# Recognition of a carboxymuconolactone decarboxylase family protein by a nanobody

The target was a bacterial protein of the carboxymuconolactone decarboxylase family, and the binder was a 120-residue nanobody. The starting design could not be placed on the target with confidence. All structures and outcomes here were computed, and none was measured.

Target sequence: MPNKRYQQGLETMKQIHGGQAGENLINNLGEICPQITTLIIEWGFGKIMQNKVVDLKTRELAYIASLMTLGNALPQLQAHVEAALRIGATREEVIEIMTQTALCTGFPTAINAFIAVKPLLTKE

Starting nanobody: EVQLVESGGGLVQAGGSLRLSCAASGFSISDSITTWYRQAPGKEREWVAAILSDGRTNYADSVKGRFTISRDNSKNTVYLQMNSLKPEDTAVYYCNVLRILGFAFNEKYWGQGTQVTVSS

Residues are numbered sequentially along each chain, without an antibody numbering scheme. Replacements always refer to the binder, and each candidate was compared with its parent, the best design so far.

1. Asn58Phe changed a CDR2 residue with no assignable contacts. The modelled interface was plausibly less stable. The position of the complex remained uncertain, leaving the decline unexplained.

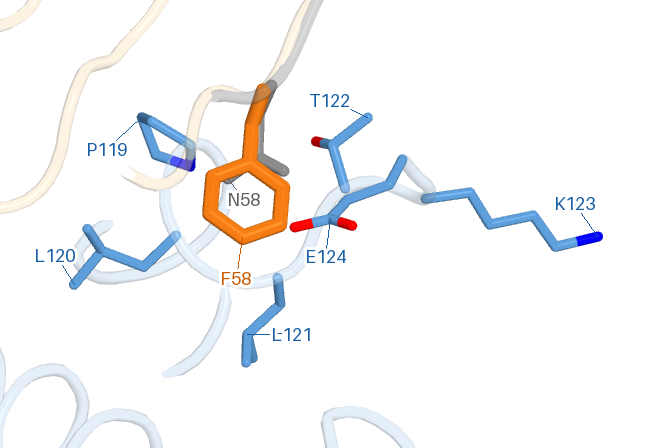
Asn58Phe near target Pro119 to Glu124, with the old side chain gray, the new one orange and target residues blue. In every panel, a dashed line is a polar contact in that particular model; the description keeps to bonds found in a majority of the models.

2. Ser28Thr/Ser53Asn/Arg56Val/Leu98Thr altered all three CDRs, at sites without known partners. According to the model, this probably lowered affinity. No reliable arrangement emerged, and no single replacement could be blamed.

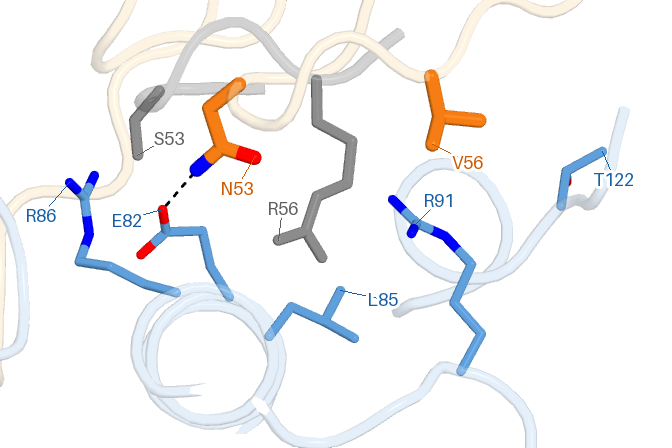
Ser53Asn/Arg56Val near target Glu82, Leu85 and Arg86.

3. Arg99Ser removed a positive charge from CDR3, whose contacts were also undefined. The computed verdict was detrimental. The binder still lacked a dependable orientation that could explain why.

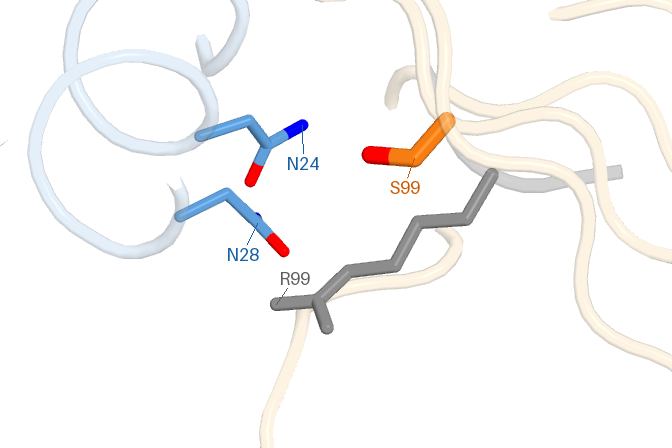
Arg99Ser near target Asn24 and Asn28.

4. Asp54Tyr/Ala104Gln enlarged residues in CDR2 and CDR3, neither with established contacts. The target was predicted to be engaged about as well as by the parent, which was kept. A defined arrangement nevertheless appeared: Tyr54 lay against target Glu82, Leu85 and Arg86, while Gln104 met target Pro75 and hydrogen-bonded to Gln76.

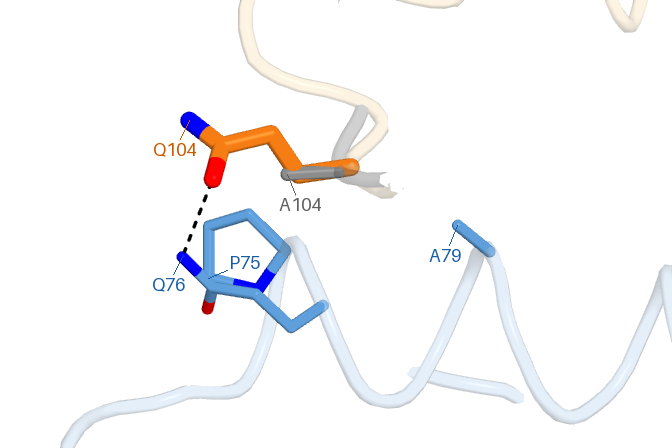
Ala104Gln near target Pro75, Gln76 and Ala79.

5. Thr35Ile exchanged a hydroxyl-bearing CDR1 residue, with no known partner, for a hydrocarbon of similar branching. The change was predicted to enhance affinity, and this candidate became the parent. The binder now had a defined position, with Ile35 against target Pro119. A nonpolar side chain probably suited the proline ring better than a hydroxyl that would be costly to bury.

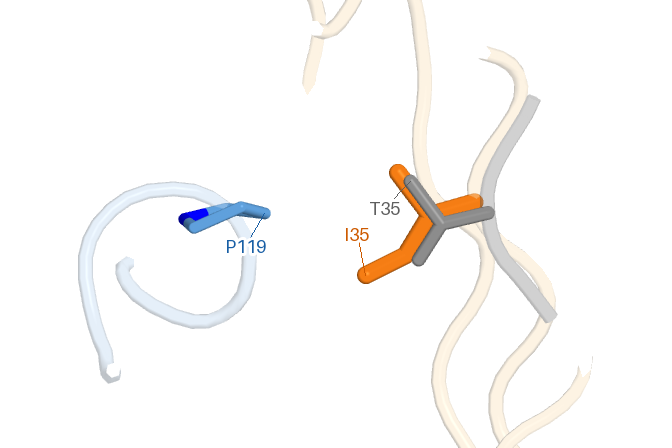
Thr35Ile beside target Pro119.

6. Leu52Arg/Arg56Asn/Leu101Phe/Phe103Val changed CDR2 and CDR3. Leu52 had touched target Glu82, Leu120 and Thr122, and Arg56 had hydrogen-bonded to the target's Leu85 backbone. Leu101 had met target Asn24 and Asn28, and Phe103 target His17, Ile40, Phe45 and Gln76. The combination seemed strongly unfavorable to predicted binding. The model no longer settled on an arrangement, perhaps because several packing sites were disturbed together.

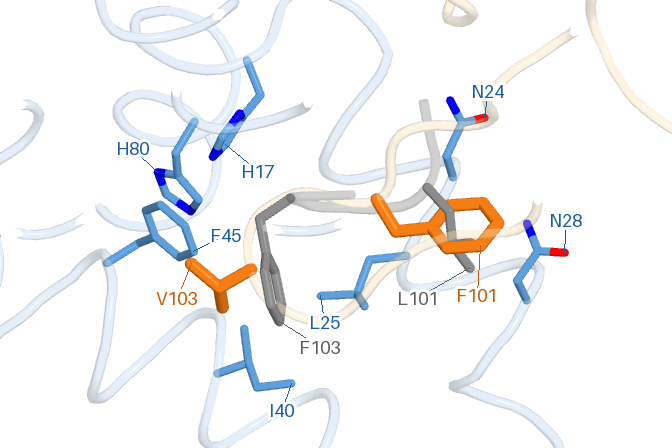
Leu101Phe/Phe103Val near target His17, Asn24, Asn28 and Phe45.

7. Ser53Arg/Asn58Leu/Arg99Ile/Gly102Gln involved the same loops. Ser53 had hydrogen-bonded to target Glu82, Asn58 to the backbone of target Pro119 and Leu121, and Gly102 to that of target Ala21. Arg99 had only grazed target Asn24. The modelled interface was plausibly much less stable. Its geometry became uncertain, possibly because larger or nonpolar side chains disrupted these close hydrogen bonds.

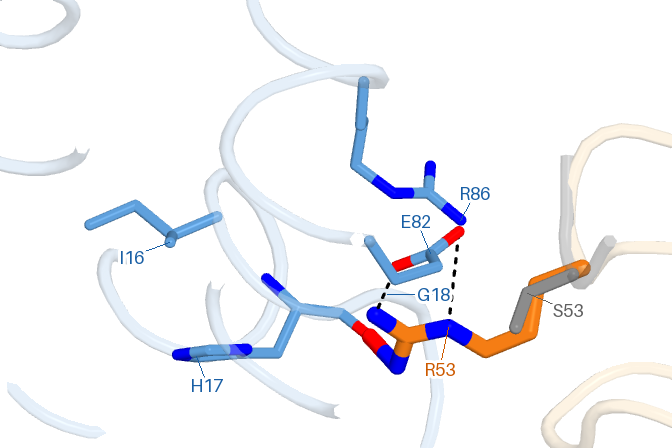
Ser53Arg near target His17, Glu82 and Arg86.

8. Ile33Val/Ile35Thr/Arg99Asn/Leu101Gly shortened side chains in CDR1 and CDR3. Ile33 had rested on target Glu82 and Leu120, and Ile35 on target Pro119. Arg99 had brushed target Asn24, and Leu101 had met target Asn24 and Asn28. By the model, affinity probably fell. The defined placement vanished, for which reversing the helpful Thr35Ile was a plausible but unisolated cause.

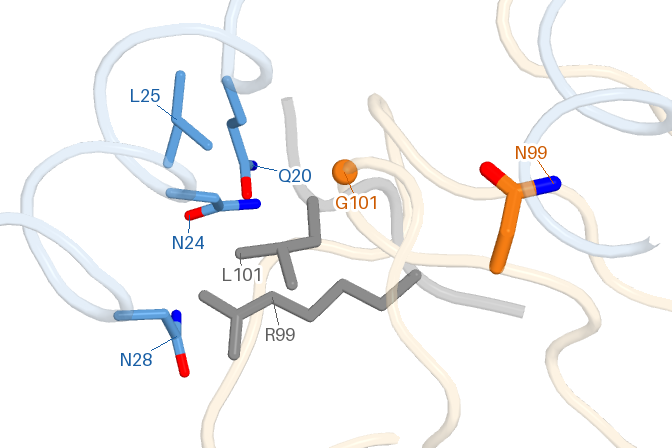
Arg99Asn/Leu101Gly laid onto the parent's pose, near target Asn24, Leu25 and Asn28.

9. Lys108Trp replaced a CDR3 lysine that scarcely reached target Gln78. The computed effect was inconsequential, and the parent was retained. Trp108 covered target Leu74, Pro75 and Gln78 and hydrogen-bonded to Gln78. The indole fitted this partly nonpolar patch, but the added contacts brought no clear advantage.

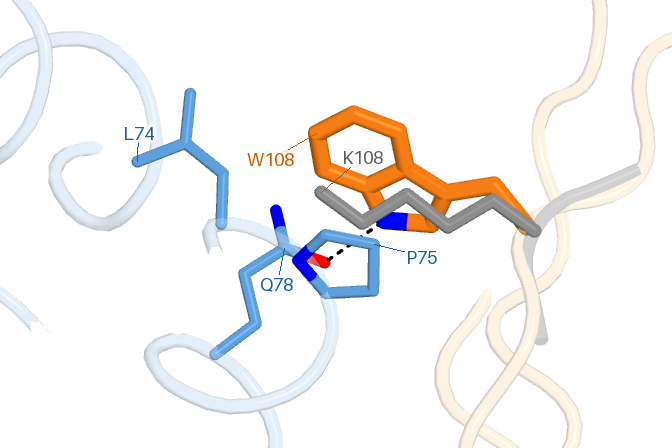
Lys108Trp near target Leu74, Pro75 and Gln78, with the old binder laid onto the new pose.

10. Leu101Gly/Lys108Trp removed the leucine lying against target Asn24 and Asn28 and replaced the lysine near target Gln78. The target was predicted to be engaged better than by the parent, and both replacements were carried forward. Trp108 made the same contacts as before, while Gly101 only skimmed target Met13, Ala21, Asn24 and Leu25. Because Trp108 alone had been neutral, the gain pointed to glycine, at least in this pairing. It may have let CDR3 settle against the helix, a benefit that other replacements could have masked in candidate 8.

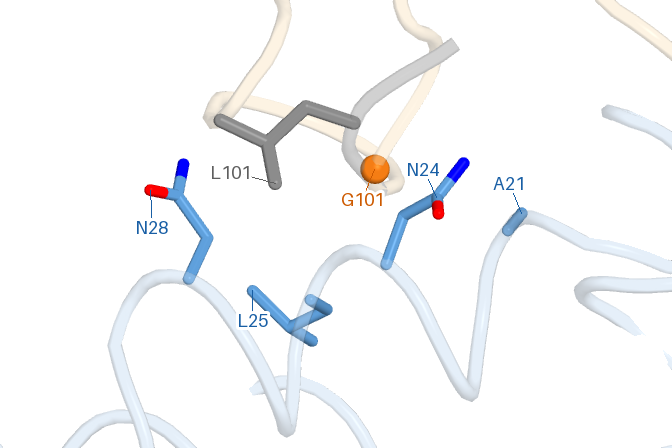
Leu101Gly near target Ala21, Asn24, Leu25 and Asn28.

11. Asn58Pro/Ile100Leu changed an asparagine hydrogen-bonded to the backbone of target Pro119 and Leu120, and an isoleucine resting on target His17. The pair was predicted to reduce affinity. Pro58 kept contact with target Thr122 but could donate no hydrogen bonds, and Leu100 met target Ala79 in place of His17. Either could have mattered, although phenylalanine and leucine at 58 had also appeared in losing candidates.

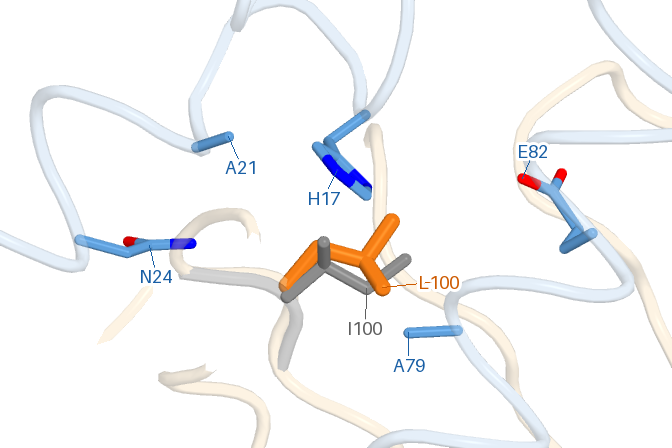
Ile100Leu near target His17, Asn24 and Ala79.

12. Asp31Glu/Leu52Gln/Gly101Arg/Phe105Tyr touched every CDR. Asp31 had hydrogen-bonded to the backbone of target Gly19 and Gln20, and Leu52 had met target Glu82 and Leu120. Gly101 had lain lightly against the helix, and Phe105 on target Leu25 and Leu29. The set appeared very unfavorable to modelled binding. Glu31 lost the hydrogen bonds and Tyr105 left the leucines for target Asn28, while Gln52 kept its neighbors. Arg101 gained hydrogen bonds to target Leu25 and Asn28, which apparently could not compensate.

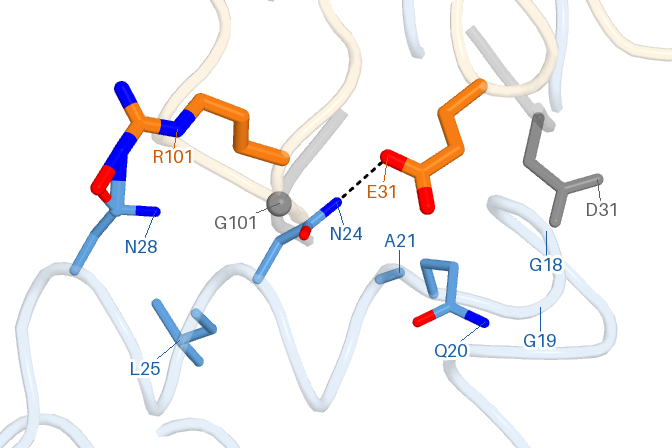
Asp31Glu/Gly101Arg near target Gly19, Gln20, Asn24 and Asn28.

13. Leu98Met/Phe105Arg replaced CDR3 residues that had packed, respectively, against target Pro75, Gln78 and Ala79, and target Leu25 and Leu29. The predicted interface was plausibly far less stable. Met98 lost Pro75, and Arg105 made only glancing contact with target Asn28 and Gln76. Offering a charged group to a leucine patch was a likely cost, though it was not tested alone.

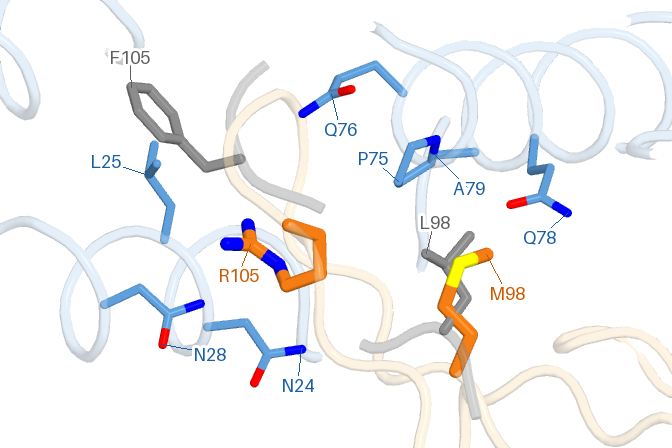
Leu98Met/Phe105Arg near target Leu25, Asn28, Pro75 and Gln76.

14. Asp31Ile/Gly101Leu replaced the aspartate bonded to the target's Gly19 and Gln20 backbone, and the glycine skimming its helix. The model indicated that affinity probably decreased. Ile31 touched target Gln20 without hydrogen bonding, and Leu101 returned to target Asn24 and Asn28. The result was consistent with a preference for a short polar residue at 31 and minimal bulk at 101.

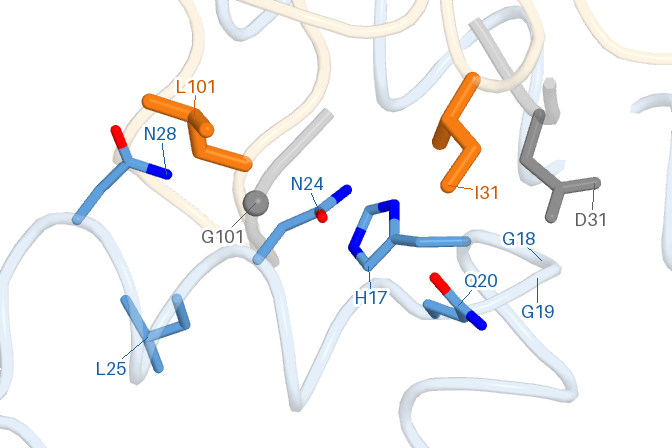
Asp31Ile/Gly101Leu near target Gly19, Gln20, Asn24 and Asn28.

15. Asp31Asn/Arg99Leu/Phe103Gly/Ala104His revisited that aspartate along with CDR3. In this parent, Arg99 hydrogen-bonded to target Asn24, Phe103 lay against target Phe45, Tyr63 and His80, and the Ala104 backbone bonded to target Gln76. The computed verdict was beneficial, and all four were carried forward. Asn31 hydrogen-bonded to the backbone of target His17, Gly19, Gln20 and Ala21, probably helped by an amide that both donates and accepts. Leu99 stayed against Asn24. Gly103 gave up most of the aromatic packing, but His104 packed against Gln76 and His80 and hydrogen-bonded to His80. Credit could not be divided among them.

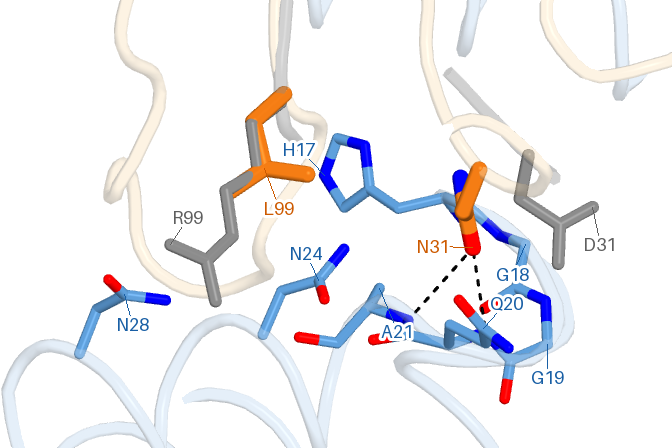
Asp31Asn/Arg99Leu near target His17 to Ala21 and Asn24.

16. Ser30Gln/Asn31Tyr/Asp54Tyr/Gly101Phe added bulk to every CDR. Ser30 had hydrogen-bonded to target Gln20, and Asn31 to the surrounding backbone. Asp54 had sat near the like-charged target Glu82, and Gly101 lightly against the helix. The target was predicted to be engaged far worse than by the parent. Gln30 made no lasting contact and Tyr31 lost the hydrogen bonds. Tyr54 met target Glu82 and Arg86, and Phe101 met target Asn24, Leu25 and Asn28. The new packing and relief of charge repulsion apparently failed to offset lost hydrogen bonds and possible crowding.

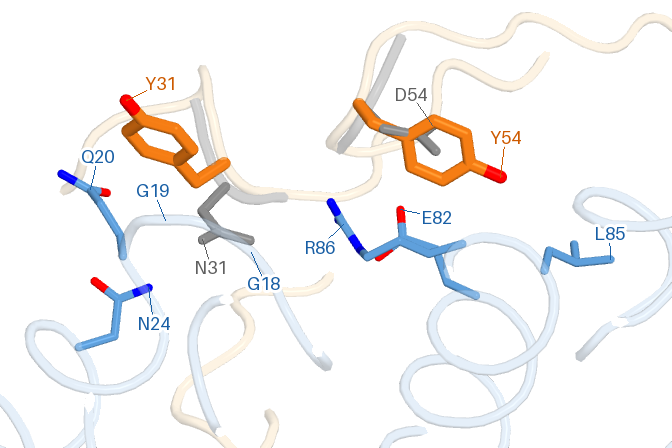
Asn31Tyr/Asp54Tyr near target Gly19, Gln20, Glu82 and Arg86.

Candidate 15 was the best overall, differing from the start by Asp31Asn/Thr35Ile/Arg99Leu/Leu101Gly/Phe103Gly/Ala104His/Lys108Trp. It was predicted to bind far better than the starting design, with moderate confidence in its interface.

Final nanobody: EVQLVESGGGLVQAGGSLRLSCAASGFSISNSITIWYRQAPGKEREWVAAILSDGRTNYADSVKGRFTISRDNSKNTVYLQMNSLKPEDTAVYYCNVLLIGGGHFNEWYWGQGTQVTVSS

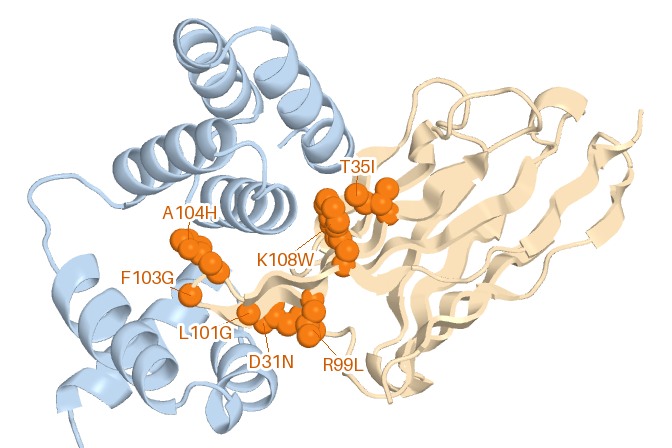
The final complex, with the target pale blue, the binder pale orange and side chains that differ from the start as orange spheres.

The predictions favored nonpolar side chains on the target's hydrophobic patches. Binder Ile35 on target Pro119 was the only gain from a single replacement. Binder Ile33 and Leu52 covered target Leu120, Leu98 covered Pro75, and Phe105 covered Leu29. Binder Trp108 fitted against target Leu74 and Pro75 but was neutral alone.

At the polar sites, the predictions favored compact hydrogen-bonding residues: binder Asn31 for the target's His17 to Ala21 backbone, Ser53 for Glu82, and Asn58 for the backbone around Pro119. In CDR3 they favored glycine at 101 and, as part of a group, Leu99, Gly103 and His104, the last reaching target Gln76 and His80.

The changes to avoid, mostly inferred from combined replacements, were longer or nonpolar side chains at binder position 31, loss of the amide at 58, bulk at 101, and more polar residues at 35, 52 and 105. Extra contacts alone did not ensure better predicted binding.